Mutations in a minibinder designed against an HTH domain-containing protein

The target was an HTH domain-containing protein from Micrococcales.

Target sequence: MPKGLIEETLTAISGVVRDADSAVSATEVATTLELSRVTVRRYLEHLVKTKQAVKQPRYGTPGRPEYEYRWV

Starting binder sequence: DDEEEKQIIREKLRIARNLLRFVVRRVRRNGRRRSRKVRRLIDQLRQLLARIRERGFEDPEAREEIRRIERELRRLQ

Computed backbone of the complex, before any changes:
Amino acid sequence: MPKGLIEETLTAISGVVRDADSAVSATEVATTLELSRVTVRRYLEHLVKTKQAVKQPRYGTPGRPEYEYRWV
Amino acid sequence: DDEEEKQIIREKLRIARNLLRFVVRRVRRNGRRRSRKVRRLIDQLRQLLARIRERGFEDPEAREEIRRIERELRRLQ
Repeated sequence: MPKGLIEETLTAISGVVRDADSAVSATEVATTLELSRVTVRRYLEHLVKTKQAVKQPRYGTPGRPEYEYRWV
Repeated sequence: DDEEEKQIIREKLRIARNLLRFVVRRVRRNGRRRSRKVRRLIDQLRQLLARIRERGFEDPEAREEIRRIERELRRLQ
């Protein structure tokens, strides 16, 4: 567990990402769990670093594209 | 400090409640058939609650909230 991350929060975020039928954004996970987007992104990037998830640009939404995350 | 520990436990329980709400929505969307993913979520939430219980065993408000969440989880099984 990297420093600054809480195991319970990682479990909750992982569960939501793993359960999803399609890739999810940090905003979607944050809304679901009532966490800040900054907090959620920190955990999602950890999952990417440890190869439990992949991130990809999300296209087709108005404004600046944001990343979406999918469980491997 | 006892007050600091209670705040940490309260924050963890808030995360557990939010995950429970997500699980309830998923069970309701899936009807009677639970996917492997939903079962995994339930198991993960149980493990999360067990860890919180270890930290909050001397806080009666925390213990009561954990019991309530566990009871709701049993109804989903």

All structures and effects described here were computed rather than measured, and real binding may differ.

The first variant put alanine in place of Arg29, in the binder's first helix, and predicted affinity rose. Neither side chain touched the target consistently. Binder Ile15 gained a contact with target Leu35, but the contacts offered no direct explanation. This variant became the parent, the best design so far and the basis for further mutations.

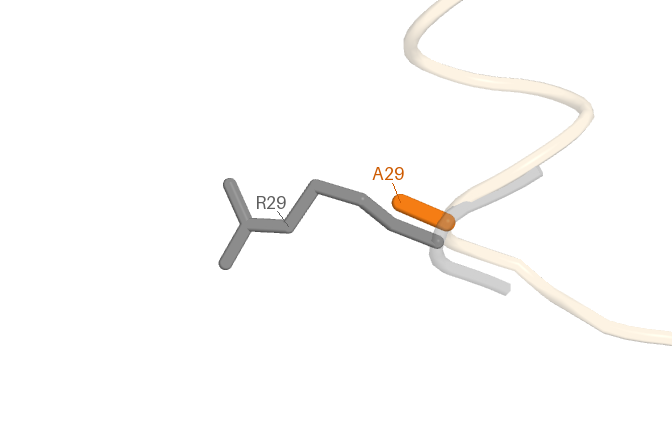
Alanine in place of Arg29, with no target residue close enough to draw; close-ups show old side chains in gray, new ones in orange and target residues in blue. Each close-up shows one of several predicted models, with close polar atoms joined by dashes; only those that persist from model to model count as bonds in the text.

With glutamate in place of Leu19 in the first helix, and lysine and alanine in place of Arg51 and Ile52 in the second, the modelled interaction became far weaker. The binder could not be placed reliably. In the parent, Leu19 rested on target Ala12, Arg51 formed a salt bridge with target Glu7, and Ile52 touched target Glu8. Burying a charge against alanine was a plausible cause, though it was not tested alone.

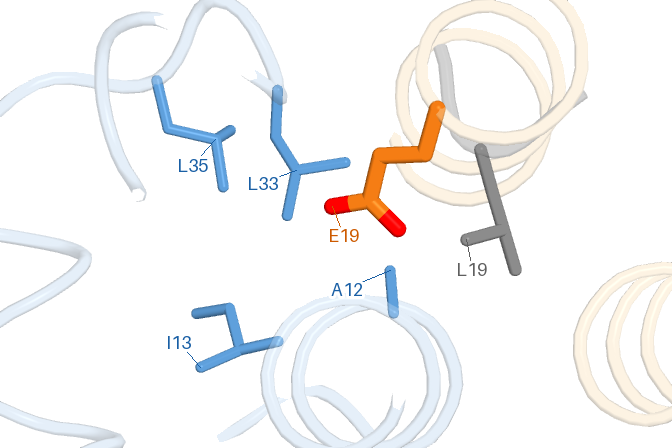
Glutamate in place of Leu19, overlaid on the parent's pose near target Ala12, Ile13, Leu33 and Leu35.

Histidine in place of Glu11, serine in place of Arg40 and glutamine in place of Arg51 also lowered predicted affinity sharply, leaving the binding geometry uncertain. Glu11, in the first helix, had made no lasting contact, while in the second Arg40 had lain against target Arg18 and Arg51 had paired with target Glu7. The loss could not be assigned to any one mutation, and the parent was kept.

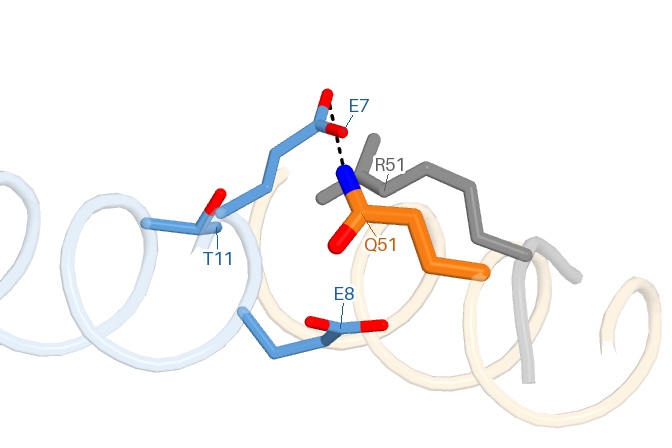
Glutamine in place of Arg51, with target Glu7, Glu8 and Thr11.

Asparagine in place of Lys12, in the first helix, weakened the modelled interaction. A hydrogen bond replaced the salt bridge to target Glu8, and binder Leu48 lost target Thr11, although other contacts appeared. The charge pair may have mattered in this parent, which was retained.

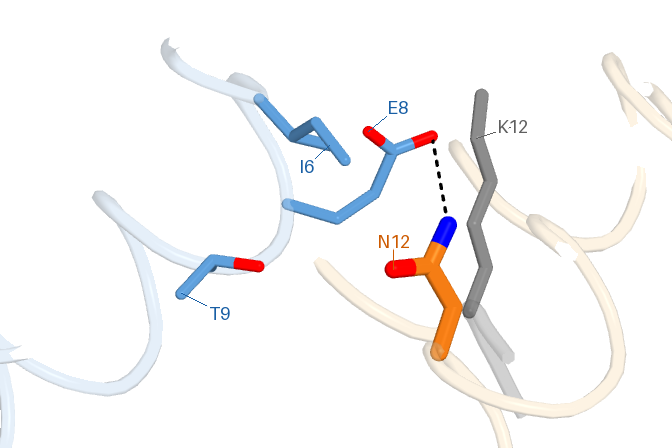
Asparagine in place of Lys12, with target Ile6, Glu8 and Thr9.

Predicted affinity was higher with histidine in place of Glu11, tyrosine in place of Phe22 and threonine in place of Gln44. Tyr22, in the first helix, preserved the ring's contacts with target Val16, Asp19 and Thr32 and added a hydrogen bond to Asp19, as its hydroxyl allows. Thr44, in the second helix, settled against target Thr11, which glutamine had only grazed. His11 made faint contacts but removed a negative charge near an acidic surface. Any of these could have helped, and all three were carried forward.

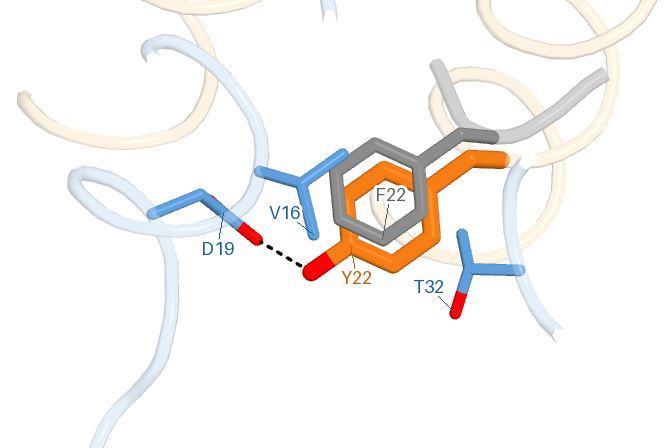
Tyrosine in place of Phe22, with target Val16, Asp19 and Thr32.

Lysine in place of Arg21, serine in place of Arg40 and valine in place of Ile66 left predicted affinity about the same. Lys21 maintained the first helix's salt bridge to target Glu34, and position 66, in the third helix, had no regular contact before or after. Ser40 largely withdrew from target Arg18, perhaps giving up packing while relieving repulsion. The mutations were not kept.

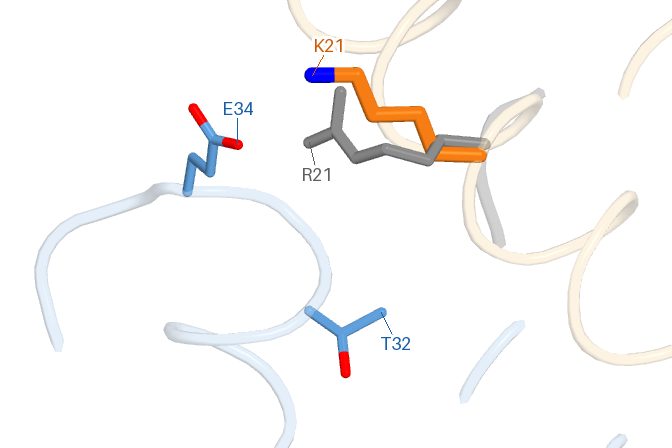
Lysine in place of Arg21, with target Thr32 and Glu34.

The next variant carried isoleucine in place of Tyr22, alanine in place of Arg26 and tyrosine in place of Leu41, and predicted affinity fell steeply. No dependable complex emerged. All three original residues had met target Asp19: Tyr22 by a hydrogen bond, Arg26 by a salt bridge from the same helix, and Leu41 by packing from the second helix, where it also covered target Gly15. Removing the polar partners while adding bulk probably disrupted this patch.

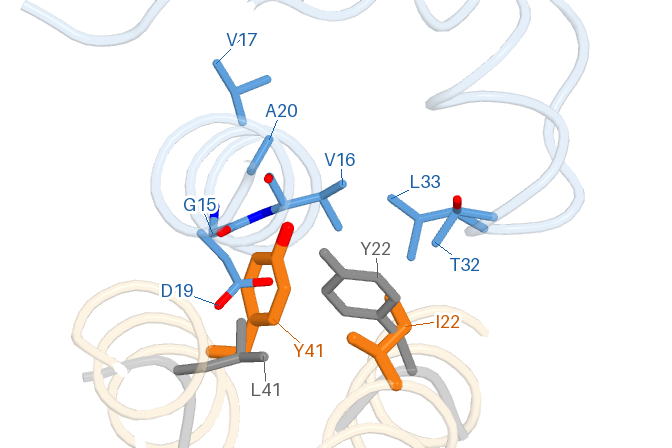
Isoleucine in place of Tyr22 and tyrosine in place of Leu41, overlaid on the parent's pose near target Gly15, Val16, Asp19 and Thr32.

Asparagine in place of Lys12, now tried in the parent containing Tyr22, left the modelled interaction essentially unchanged and was not adopted. It again traded the salt bridge with target Glu8 for a hydrogen bond, and it lost target Ile6. Binder His11, absent from the earlier parent, gained a hydrogen bond to target Thr9, which may have compensated.

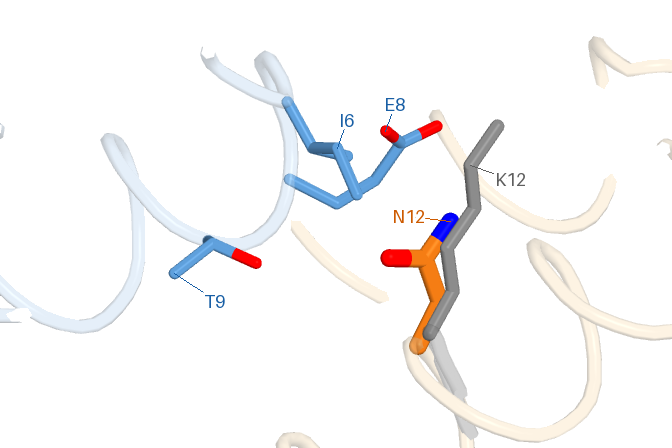
Asparagine in place of Lys12, beside target Ile6, Glu8 and Thr9.

Predicted affinity held steady with methionine in place of Leu19, valine in place of Leu48 and glutamate in place of Arg51. Met19 stayed on target Ala12 but lost Leu33, while Val48, in the second helix, retained target Thr11 and Ala12 but lost Glu8. Glu51 brought a like charge close to target Glu7, yet still hydrogen-bonded to target Thr11. Binder Tyr22 let go of target Asp19, while binder Arg26 gained a salt bridge to target Asp21. Gains and losses apparently balanced, and the parent stood.

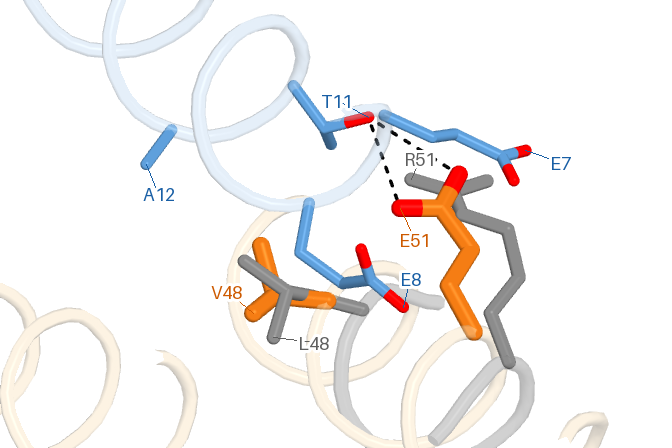
Glutamate in place of Arg51 and valine in place of Leu48, with target Glu7, Glu8, Thr11 and Ala12.

Leucine in place of Lys12, arginine in place of Ala29 and serine in place of Thr44 likewise made little difference to predicted affinity. Leu12 touched target Glu8 without a salt bridge, and Ser44 exchanged contact with target Thr11 for a hydrogen bond to target Arg18. The restored Arg29 again found no stable partner. None of these mutations was retained.

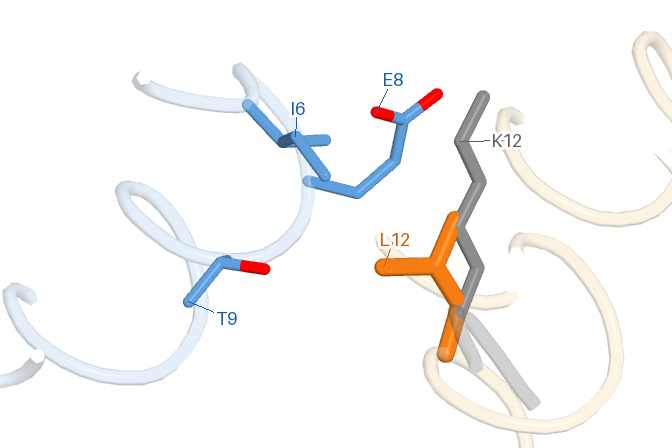
Leucine in place of Lys12, with target Ile6, Glu8 and Thr9.

A variant with leucine in place of Tyr22, glutamate in place of Lys37 and valine in place of Thr44 had a much weaker modelled interaction, and its position on the target was unresolved. Lys37, in the second helix, had hydrogen-bonded to the backbone of target Asp19 and Ala20 and paired with target Asp21, so glutamate would probably be repelled there. Leucine lacked the ring and hydroxyl of Tyr22, and valine the hydroxyl of Thr44. Their separate effects remained unknown.

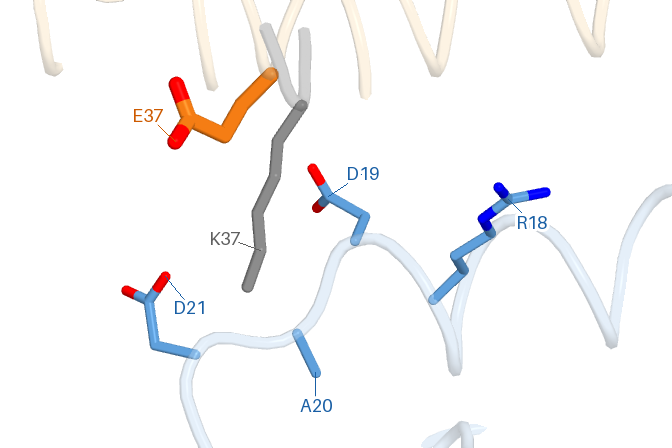
Glutamate in place of Lys37, with target Arg18, Asp19, Ala20 and Asp21.

Valine in place of Leu19, lysine in place of Arg21 and glycine in place of Lys37 lowered predicted affinity. Lys21 still paired with target Glu34, but the shorter Val19 reached target Ala12 and no longer Leu33. Gly37 gave up lysine's bonds to the target loop around Asp21, and glycine also tends to destabilize helices. Either truncation could have contributed, and the parent was kept.

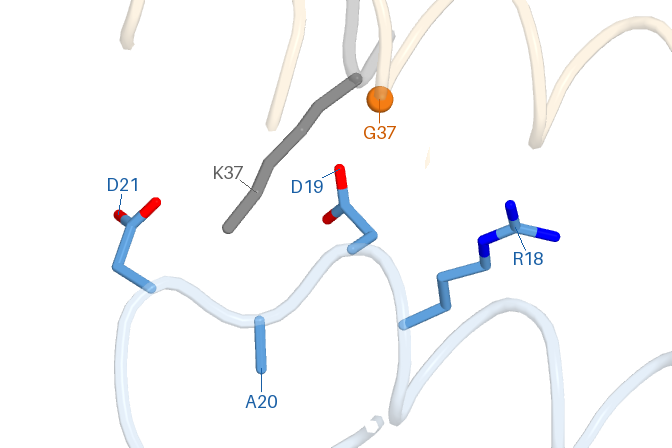
Glycine in place of Lys37, with target Arg18, Asp19, Ala20 and Asp21.

On its own, glutamine in place of Arg40 produced no appreciable change in predicted affinity and was not carried forward. It removed the like charge beside target Arg18 but also most of the contact, suggesting that the repulsion was minor or had been offset by packing.

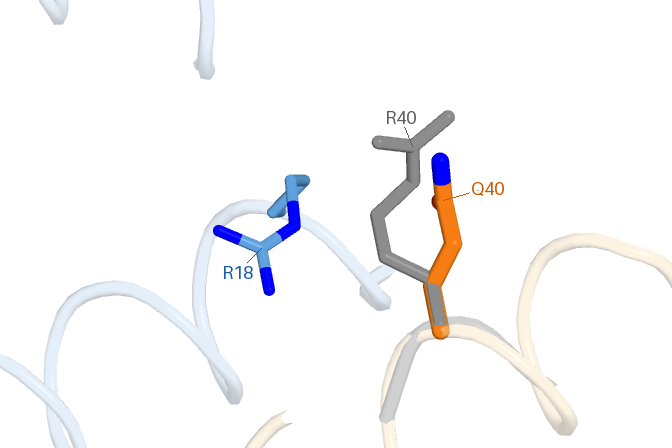
Glutamine in place of Arg40, with target Arg18.

The modelled interaction grew stronger with asparagine in place of Lys12, arginine in place of Lys37 and glutamine in place of Arg51. Asn12 hydrogen-bonded to target Glu8, and Gln51 to target Glu7 and Thr11, while Arg37 only brushed the loop that lysine had gripped. Binder His11 bonded to target Thr9, and binder Gln47 reached target Thr11. Neutral amides may have fitted this region well, but each mutation gave up a salt bridge, and the contacts did not fully explain the gain. His11 and Gln51 had also occurred together in the much weaker third variant, so their effects appeared to depend on context. This design became the parent.

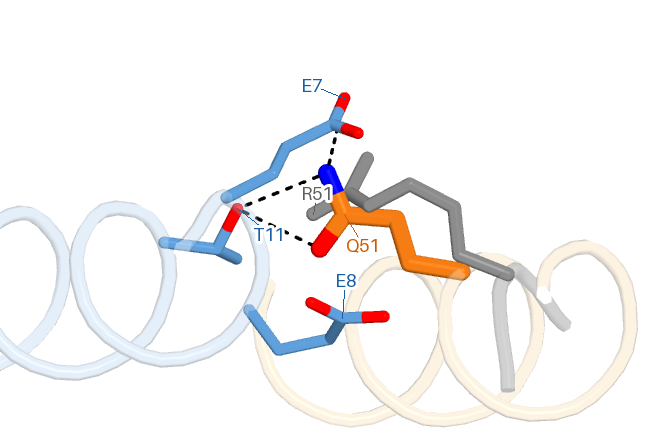
Glutamine in place of Arg51, beside target Glu7, Glu8 and Thr11.

With serine in place of Arg26, glutamine in place of Arg37 and phenylalanine in place of Arg40, predicted affinity fell. Gln37 hydrogen-bonded to target Asp21 and the Asp19 backbone, and Phe40 spread across target Gly15, Arg18 and Asp19. Ser26, however, lost the salt bridge to target Asp19, and binder Tyr22 no longer lay against that residue. These losses may have outweighed the new contacts, and the variant was set aside.

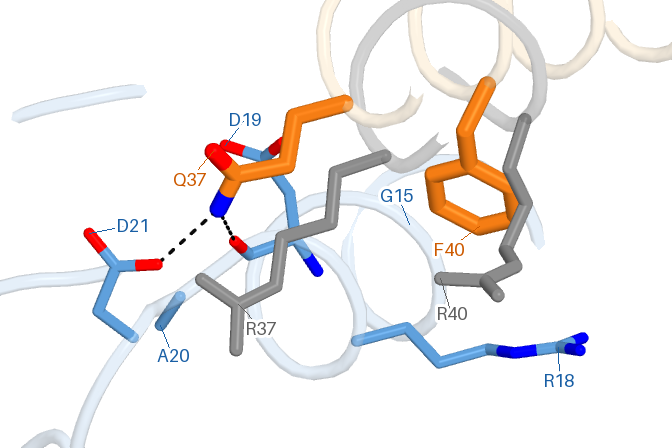
Glutamine in place of Arg37 and phenylalanine in place of Arg40, with target Gly15, Arg18, Asp19, Ala20 and Asp21.

Tryptophan in place of Leu41, the sole mutation in the next variant, made the modelled interaction far weaker. Like leucine, it touched target Asp19. However, binder Leu19 lost target Ala12, and binder Tyr22 lost both target Val16 and its hydrogen bond to Asp19. The large ring probably pushed the first helix out of position, consistent with the earlier decline in the variant containing Tyr41.

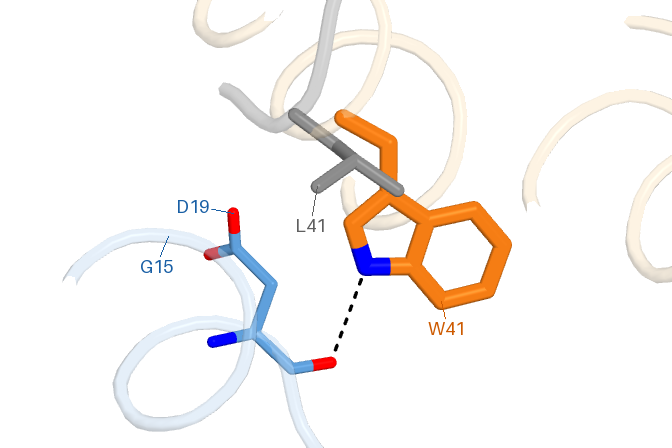
Tryptophan in place of Leu41, with target Gly15 and Asp19.

The best design overall was the fourteenth variant, which carried His11, Asn12, Tyr22, Ala29, Arg37, Thr44 and Gln51. Its predicted affinity was far higher than that of the starting binder, and its interface was modelled with confidence.

Final binder sequence: DDEEEKQIIRHNLRIARNLLRYVVRRVRANGRRRSRRVRRLIDTLRQLLAQIRERGFEDPEAREEIRRIERELRRLQ

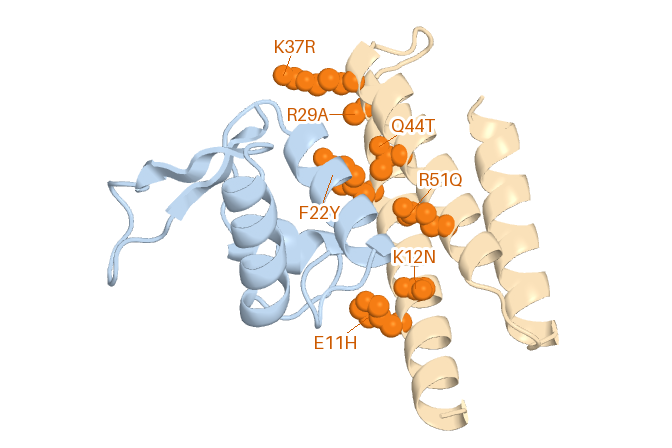
The final complex, with the target in pale blue, the binder in pale orange and side chains that differ from the start as orange spheres.

Taken together, the predictions favored an interface centered on binder positions 19, 22, 26 and 41, although only position 41 among these was mutated alone. They favored leucine or methionine at 19 against target Ala12, an aromatic ring at 22 over target Val16 and Thr32, and leucine at 41. Target Asp19 was best served by a tyrosine hydroxyl at 22 and arginine at 26. At the edges, arginine or lysine at 21 suited target Glu34, and the best design met target Glu7, Glu8, Thr9 and Thr11 with neutral polar side chains at 11, 12, 44 and 51. Position 40 tolerated smaller polar residues. The clearest thing to avoid was a bulky aromatic at 41. On the less certain evidence of combined mutations, the predictions also disfavored glutamate or valine at 19, glutamate or glycine at 37, and loss of the ring at 22 or the arginine at 26.